# Side-chain changes in a minibinder against a HybE family chaperone

The target is a [NiFe] hydrogenase assembly chaperone of the HybE family, from Pseudomonadota.

Target sequence: MLLIHERDPAALVASAYRRIERERMAGLPVHNEELAVETVGFQRWADHWLGIVIAPWCMSLLLLPGSAGTWIAATENARIFHRFPAGDFAFLGSEEPEIGEYQSCALFSPMSQFASQSDAVLTAHAALLALIRAPEEPASQLAQKALSSPARRKFLTGNA

Starting binder sequence: DEEIKEFQKVLKQIMKGLLPFLRKYEKKIEKGEADEEDEEEILEAVRLFLRAFNRFENMYYKAMNR

Predicted starting complex, target first:
Amino acid sequence: MLLIHERDPAALVASAYRRIERERMAGLPVHNEELAVETVGFQRWADHWLGIVIAPWCMSLLLLPGSAGTWIAATENARIFHRFPAGDFAFLGSEEPEIGEYQSCALFSPMSQFASQSDAVLTAHAALLALIRAPEEPASQLAQKALSSPARRKFLTGNA
Amino acid sequence: DEEIKEFQKVLKQIMKGLLPFLRKYEKKIEKGEADEEDEEEILEAVRLFLRAFNRFENMYYKAMNR
């Protein structure tokens, strides 16, 4: 079922993943007992919602529909690539009653490398920012780039 | 398949280095000592991981769809 989210879906995502934990994941070897379900940084991304869910078994980028007109549904087991400043990332389609159809890209699965919730949250925050924020050139790189320009180098050195 | 295993090792090595680096940054924030340069270092380190992850996904996809 396709649900269009007009508001931040983070609370619904958390509700869905806590239910998945209770019904499907609790007691499994992949379940990291030091972690809990938590959402990070859900925001509008173009016409849709982008964020990260932390779960005891995975950390995933999630895309949820914000508009029916531009949402490209993923067929079961088919990849859809989404372009971000950090590159193209493959997403798989999923569906849960609380949130309807959505797409996910697992950045970490399993989560054994995370010893604490704060490690996971910090990583999720950093990953999301690095994904969507275009790299800025540092002032030193801009100065070095200016010196490497033929016209600018000529001006700065006084060489014709 | 051997190329896939080598990339998985690279991702694992990057991840092994990433967490201590992130924890160090978090401690700076807690002390009020973090600055814009520290944030840029963190983002650049995470971008390295994301670029490696993206290359791995591309290789895996090609291998599955030969």

All structures here are computed, and each statement about binding is a prediction drawn from a modelled interface, not a measurement.

## Nonpolar contacts and their margins

Design 1 gives the binder valine in place of Leu22, tryptophan in place of Arg51 and leucine in place of Phe53. Together these probably loosen predicted binding, and the parent sequence, here the starting binder, is kept. In the parent, Leu22 on the first helix meets the target's Leu122, and Phe53 on the second meets its Phe89, Cys105 and Leu107. Arg51 has no regular partner. Smaller side chains may underfill the nonpolar sites, but the variant cannot be placed reliably.

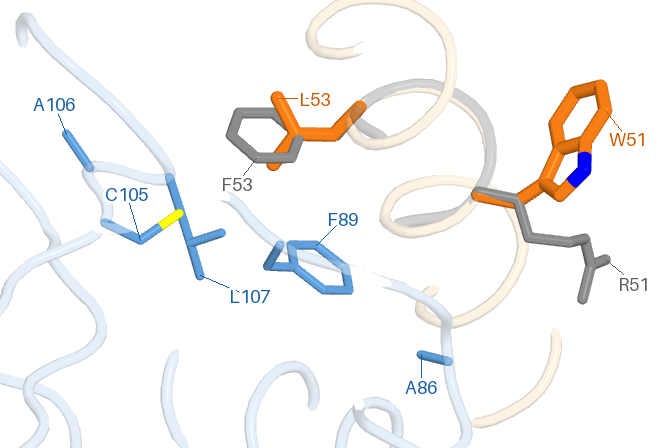
Leu53 and Trp51, laid onto the parent pose near target Ala86, Phe89 and Leu107, with old side chains gray, new ones orange and target residues blue. Only one of the repeated predictions is pictured each time, with dashes for its possible hydrogen bonds; the description keeps to bonds found in a majority of the models.

Design 2, with lysine in place of Glu57 and aspartate in place of Tyr61, seems to hurt predicted binding and is dropped. Its position on the target is uncertain. Glu57 only grazes the target's Arg79 and Ala90, while Tyr61 lies against Arg79. Aspartate offers a complementary charge but none of the ring's broad surface, and lysine may repel the arginine.

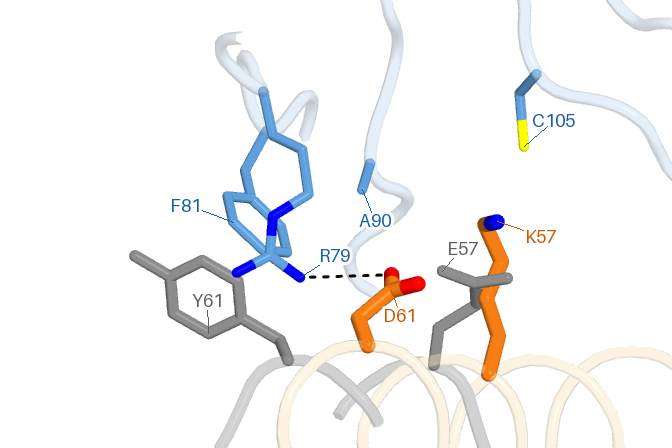
Asp61 and Lys57 with target Arg79, Phe81, Ala90 and Cys105.

Design 3 has tyrosine in place of Leu19, tryptophan in place of Phe49 and glutamate in place of Tyr60. There is reason to expect weaker binding, so the parent stands. Leu19 and Phe49 rest on the target's Phe114 and Phe108 respectively, and Tyr60 skims its Arg79. Larger rings could crowd the phenylalanines, although no dependable pose shows this.

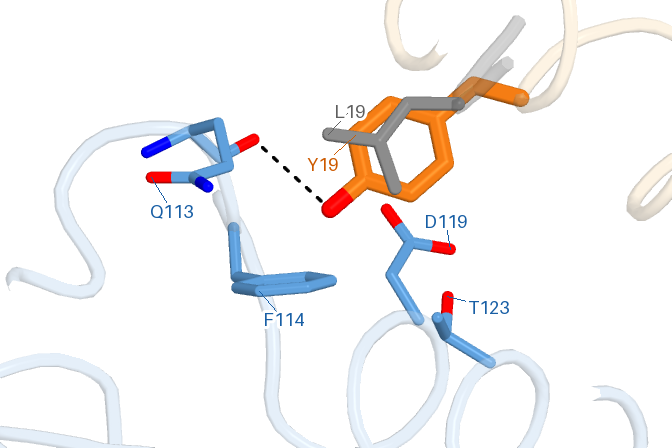
Tyr19 in place of leucine, with target Gln113, Phe114, Asp119 and Thr123.

Design 4 introduces glutamate in place of Ile42, phenylalanine in place of Val46 and isoleucine in place of Glu57. The modelled binder probably holds less tightly and is set aside. Ile42 has no steady target contact and Glu57 very little, but Val46 sits against the target's helical Ala126, Ala127 and Ala130. Alanines let a neighboring helix approach closely, perhaps too closely for a phenyl ring. The new arrangement is unresolved.

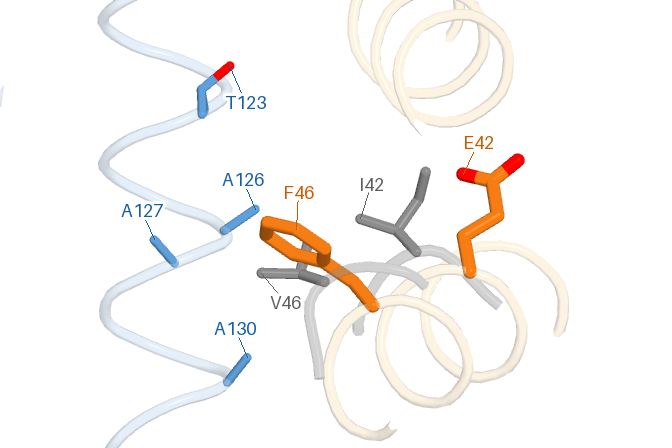
Phe46 and Glu42, laid onto the parent pose by target Ala126, Ala127 and Ala130.

Design 5 uses isoleucine in place of Glu26, serine in place of Val46 and lysine in place of Arg51. The set appears to harm predicted binding and is not retained. Glu26 originally leans on the target's Leu122. Serine would put a small polar group against the target's alanines, so Val46 may matter for both size and nonpolar character. Without a reliable pose, this remains an inference.

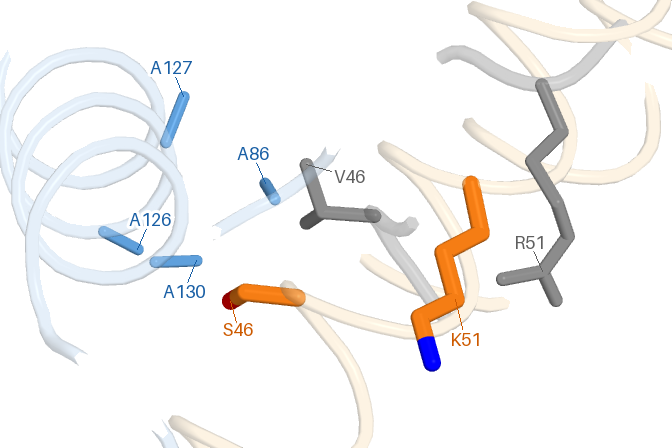
Ser46 and Lys51 with target Ala86, Ala126, Ala127 and Ala130.

## The Arg133 loop and the target's strands

Design 6 places tyrosine in place of Arg47 and tryptophan in place of Phe53. Binding is expected to be neither stronger nor weaker, and the parent stays. Arg47 hydrogen-bonds to the backbone of the target's Arg133, at the price of bringing like charges together. In a shifted pose, Tyr47 bonds to the target's Pro85 backbone instead, and Trp53 to its Leu107 backbone. Binder Glu44 gains a salt bridge with target Lys145 but approaches Glu137, and binder Leu50 leaves target Phe89. Gains and losses may cancel.

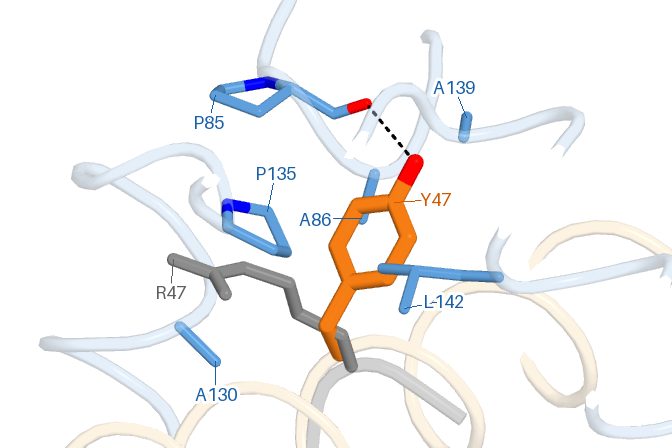
Tyr47 with target Pro85, Ala86, Pro135 and Leu142, the parent laid onto the new pose.

Design 7 carries histidine in place of Glu26, isoleucine in place of Glu39 and aspartate in place of Asn54. It probably binds less tightly, by prediction, and is discarded. Isoleucine cannot keep Glu39's salt bridge with the target's Arg133. Asn54 hydrogen-bonds to the backbone of target Asp88 beside Phe89, and aspartate, which lacks the amide donor, may suit that acidic neighborhood poorly. The model settles on no clear placement.

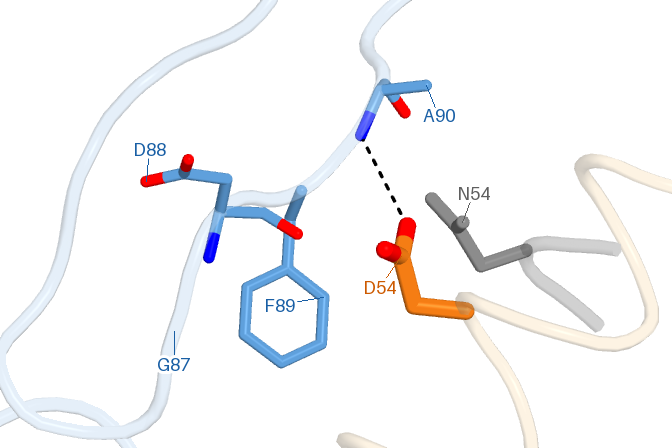
Asp54 in place of asparagine, with target Gly87, Asp88, Phe89 and Ala90.

Design 8, with arginine in place of Glu39 and tyrosine in place of Arg51, looks harmful to predicted binding, and the parent is kept. The pose is again uncertain. Reversing the charge at position 39 would turn attraction to the target's Arg133 into repulsion. However, every design that replaces Arg51 also fares worse, so that change cannot be excluded.

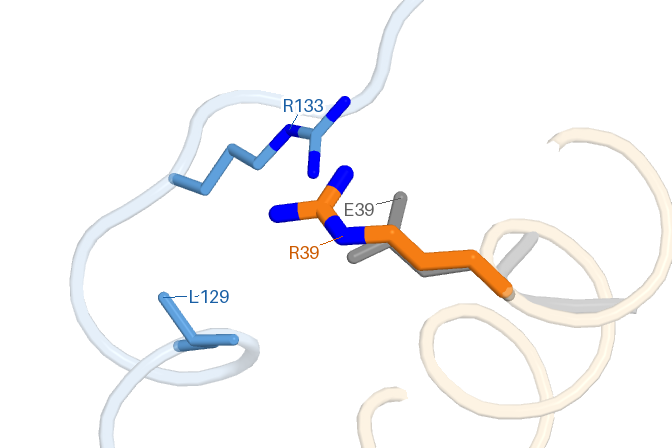
Arg39, laid onto the parent pose beside target Leu129 and Arg133.

Design 9 has arginine in place of Gln8, tyrosine in place of Phe49 and histidine in place of Phe53. There are grounds to expect stronger binding, and it becomes the parent sequence. Tyr49 keeps the contact with target Phe108 and adds a hydrogen bond to the Leu107 backbone. His53 gives up the target's Phe89 and Cys105 but bonds to its Ala106 backbone. Polar rings may suit this strand edge because they both cover surface and satisfy backbone groups. The pose shifts, bringing binder Leu48 onto target Leu156, while Arg8 stays out of contact.

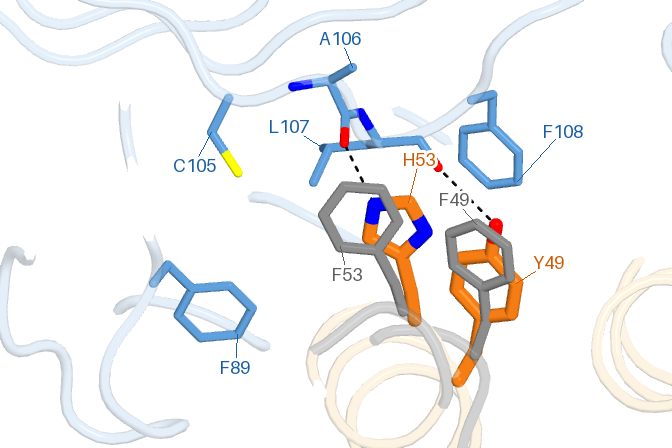
His53 and Tyr49 with target Ala106, Leu107 and Phe108.

Design 10 adds proline in place of Glu2, glutamine in place of Asn58 and aspartate in place of Lys62. These probably tighten modelled binding, and all are carried forward. Asp62 forms a salt bridge with the target's Arg79, where lysine had no partner. Gln58 trades asparagine's hydrogen bond to Arg79 for contact with target Phe81. Pro2 does not engage the target, and binder Leu48 loses Leu156. The new charge pair is a plausible contributor, though it is not tested alone.

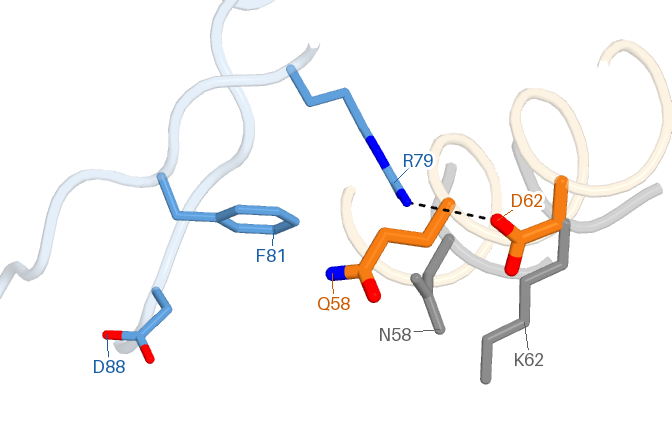
Gln58 and Asp62 with target Arg79, Phe81 and Asp88.

## The alanine patch, Arg79 and Asp119

Design 11 contains glutamate in place of Val46, isoleucine in place of Leu50 and aspartate in place of Tyr61. The combination seems to hurt predicted binding severely and is rejected. No trustworthy pose emerges. Glutamate would bury a charge against the target's alanines, and isoleucine would reshape Leu50's fit to target Phe89, Ala127 and Leu131. Removing Tyr61 sacrifices a ring that both covers target Arg79 and bonds to the Asn77 backbone.

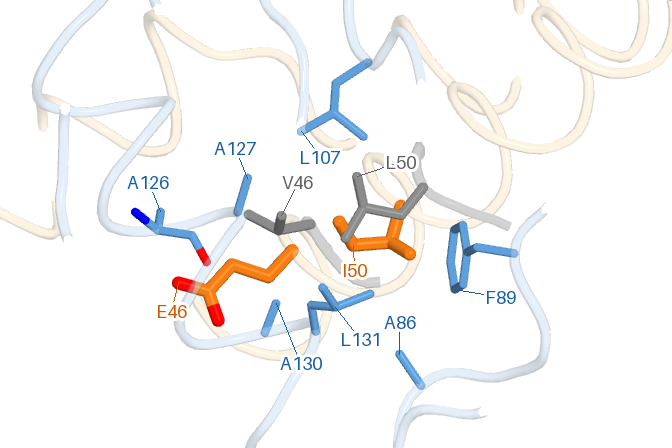
Glu46 and Ile50, laid onto the parent pose by target Phe89, Ala127, Ala130 and Leu131.

Design 12 puts leucine in place of Arg23, threonine in place of Gln58 and histidine in place of Tyr61. Weaker binding is to be expected, so the parent remains. Leu23 reaches the target's Leu122 but forfeits arginine's salt bridge with Asp119. Thr58 loses target Phe81 and only brushes Arg79. His61 still lies on Arg79, without the bond to Asn77. The shorter side chains apparently give up more than they gain.

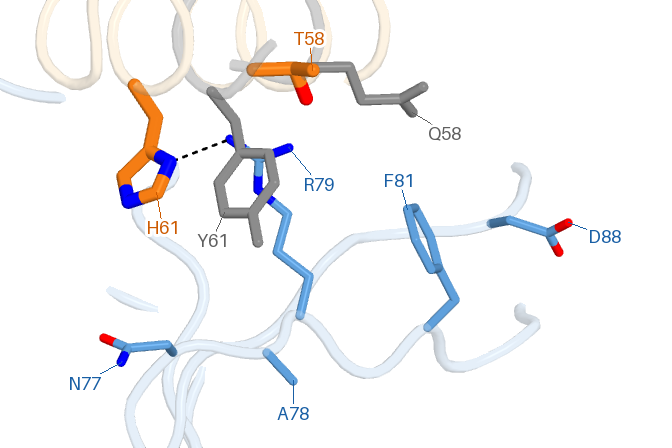
His61 and Thr58 with target Asn77, Arg79 and Phe81.

Design 13 has arginine in place of Leu19, tyrosine in place of Arg23 and aspartate in place of Glu26. It probably binds far less tightly in the model and is dropped. Arg19 exchanges leucine's packing against target Gln113 and Phe114 for a bond to the Gln113 backbone. Tyr23 finds no partner, and Asp26 sits near the like charge of target Asp119. The pose moves, and although binder Glu57 pairs with target Arg79, the Glu39 bridge to target Arg133 breaks. Disturbing the first helix thus seems to affect the second.

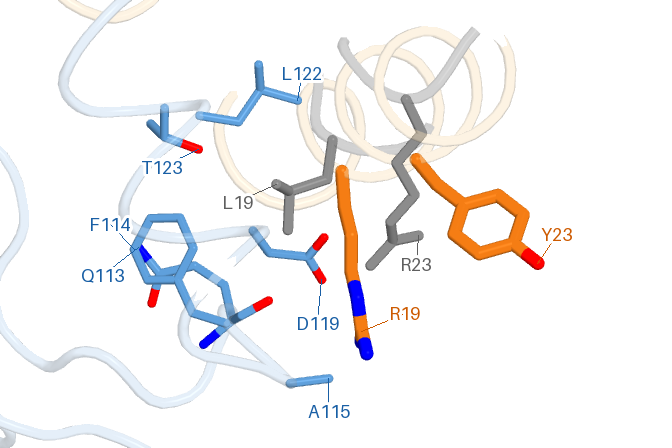
Arg19 and Tyr23 with target Gln113, Phe114, Asp119 and Leu122.

## The strand edge and the Gln113 loop

Design 14, with histidine in place of Asn54 and methionine in place of Glu57, appears to help predicted binding and becomes the parent. His54 stays against the target's Phe89, and the backbone hydrogen bond moves from Asp88 to Ala90. Met57 lightly touches target Ala106, where glutamate had no contact. Meanwhile, binder Tyr49 loses its bond to target Leu107, and Leu50 loses target Leu131. The contacts do not clearly explain the gain.

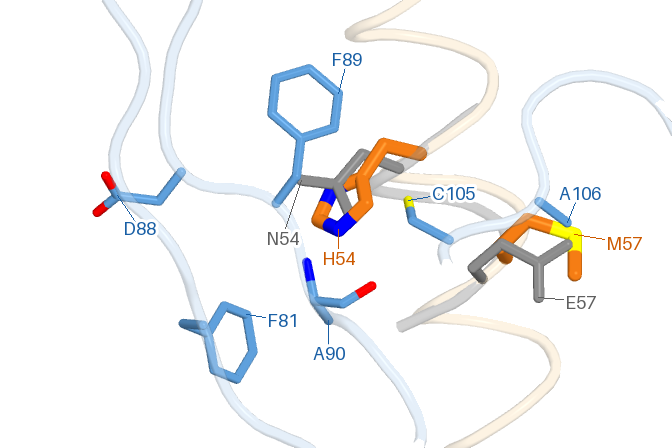
His54 and Met57 with target Asp88, Phe89, Ala90 and Ala106.

Design 15 takes lysine in place of Met15 and aspartate in place of His53. There is reason to expect about the same binding, and the parent is kept. Met15 spans the target's Phe108, Gln113 and Phe114, whereas lysine just reaches Gln113. Asp53 keeps only a faint contact with target Leu107, whose backbone His53 bonds to in this parent. Binder His54 gains contact with target Ala90, but why these losses are tolerated is unclear.

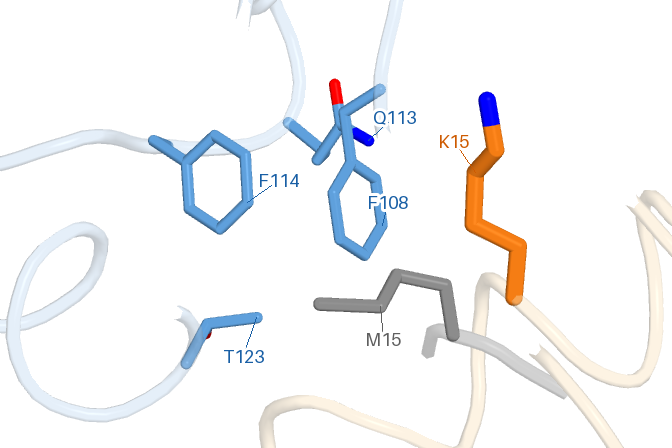
Lys15 in place of methionine, with target Phe108, Gln113 and Phe114.

Design 16 introduces tryptophan in place of Leu43, isoleucine in place of Tyr49 and methionine in place of His53. Predicted binding is probably looser, and none is retained. Trp43 keeps leucine's contacts with target Leu129, Ala130 and Arg133 and adds Ala126. Ile49 and Met53 both meet target Phe108, but the Leu107 hydrogen bond disappears. Since design 15 tolerates that loss, crowding by tryptophan or the missing ring at position 49 may matter more.

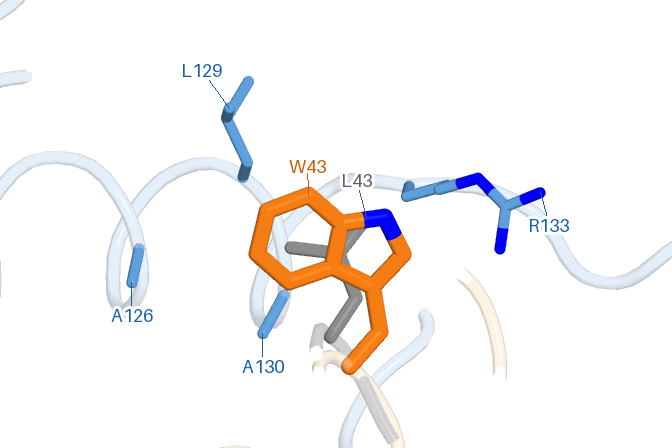
Trp43 in place of leucine, with target Ala126, Leu129, Ala130 and Arg133.

Design 17, with tyrosine in place of Arg23 and aspartate in place of Glu39, seems very damaging to predicted binding and is set aside. Tyr23 hardly reaches the target's Asp119, which now lies close to the like charge of binder Glu26. Asp39 pairs with target Arg152 instead of Arg133. Losing the original salt bridges is a likely cause, and the new pairing evidently does not compensate.

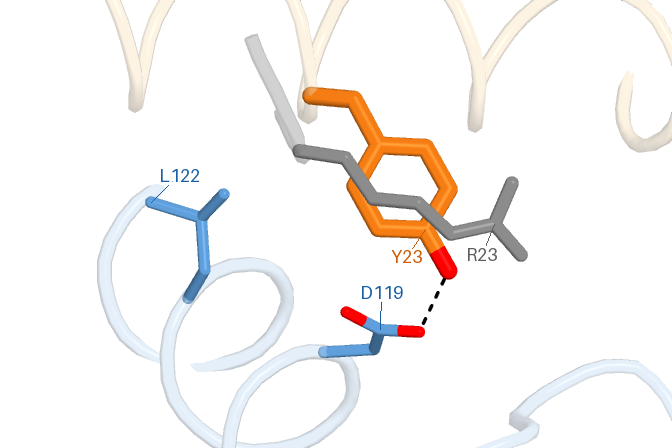
Tyr23 in place of arginine, with target Asp119 and Leu122.

Design 18 has glycine in place of Lys16, isoleucine in place of Leu19 and lysine in place of Ile29. Stronger binding can be expected, and the changes are kept. Ile19 extends leucine's contact with target Phe114 to Gln113 and Asp119. Gly16 comes just within reach of Gln113, while Lys29 stays clear of the target. Binder His53 also gains target Phe108. A compact, branched side chain may fit this loop better than the longer ones tried at position 19, although its effect is not isolated.

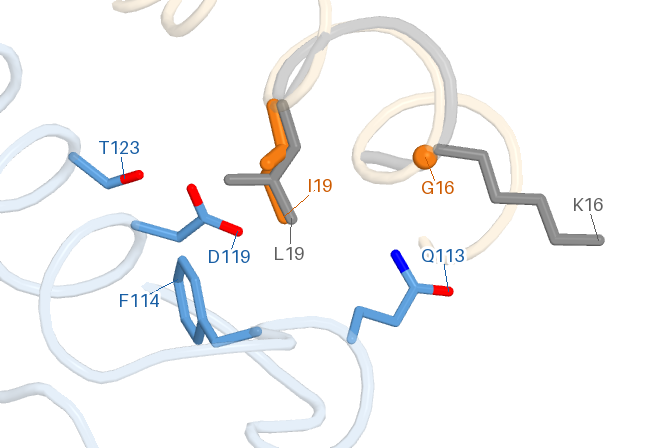
Ile19 and Gly16 with target Gln113, Phe114 and Asp119, the parent laid onto the new pose.

## The interface as a whole

Design 18 is the best overall, combining its changes with those of designs 9, 10 and 14. Its interface is modelled with confidence, and its predicted binding is far stronger than that of the starting binder.

Final binder sequence: DPEIKEFRKVLKQIMGGLIPFLRKYEKKKEKGEADEEDEEEILEAVRLYLRAHHRFMQMYYDAMNR

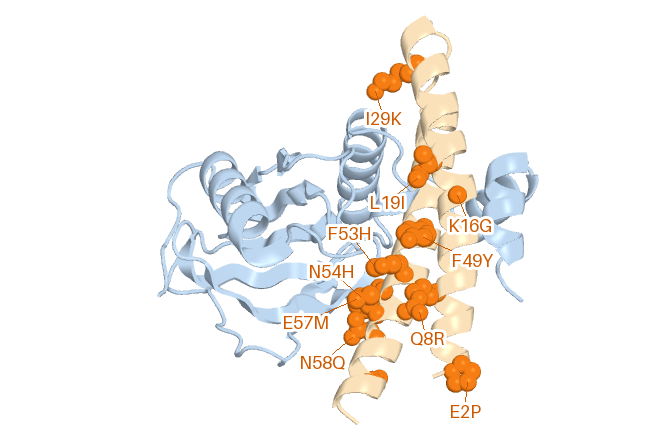
The final complex, with the target pale blue, the binder pale orange and side chains that differ from the start as orange spheres.

Because changes come in groups, the preferences at individual positions are inferences. The predictions favor a center of moderately sized nonpolar side chains. Binder Leu43, Val46 and Leu50 cover the target helix from Ala126 to Ala130, while Ile19 and Leu22 meet the surface from Phe114 to Thr123. Bulky, polar or charged replacements for Val46 all occur in poorer designs, as do tyrosine and arginine at position 19.

Along the target's strands, the predictions favor rings with polar groups: binder Tyr49 against Phe108, His53 at the Leu107 backbone, His54 beside Phe89 and Ala90, and Tyr61 over Arg79. Position 53 accepts some variety, whereas Tyr61 is never replaced without a predicted loss.

Around this center, they favor complementary charges, with binder Arg23 facing target Asp119, Glu39 facing Arg133 and Asp62 facing Arg79. In the final model, binder Glu37 and Glu41 also pair with target Lys145 and Arg152. The changes to avoid, by these predictions, are removing Arg23, shortening, neutralizing or reversing Glu39, and placing a charge against the target's alanine patch.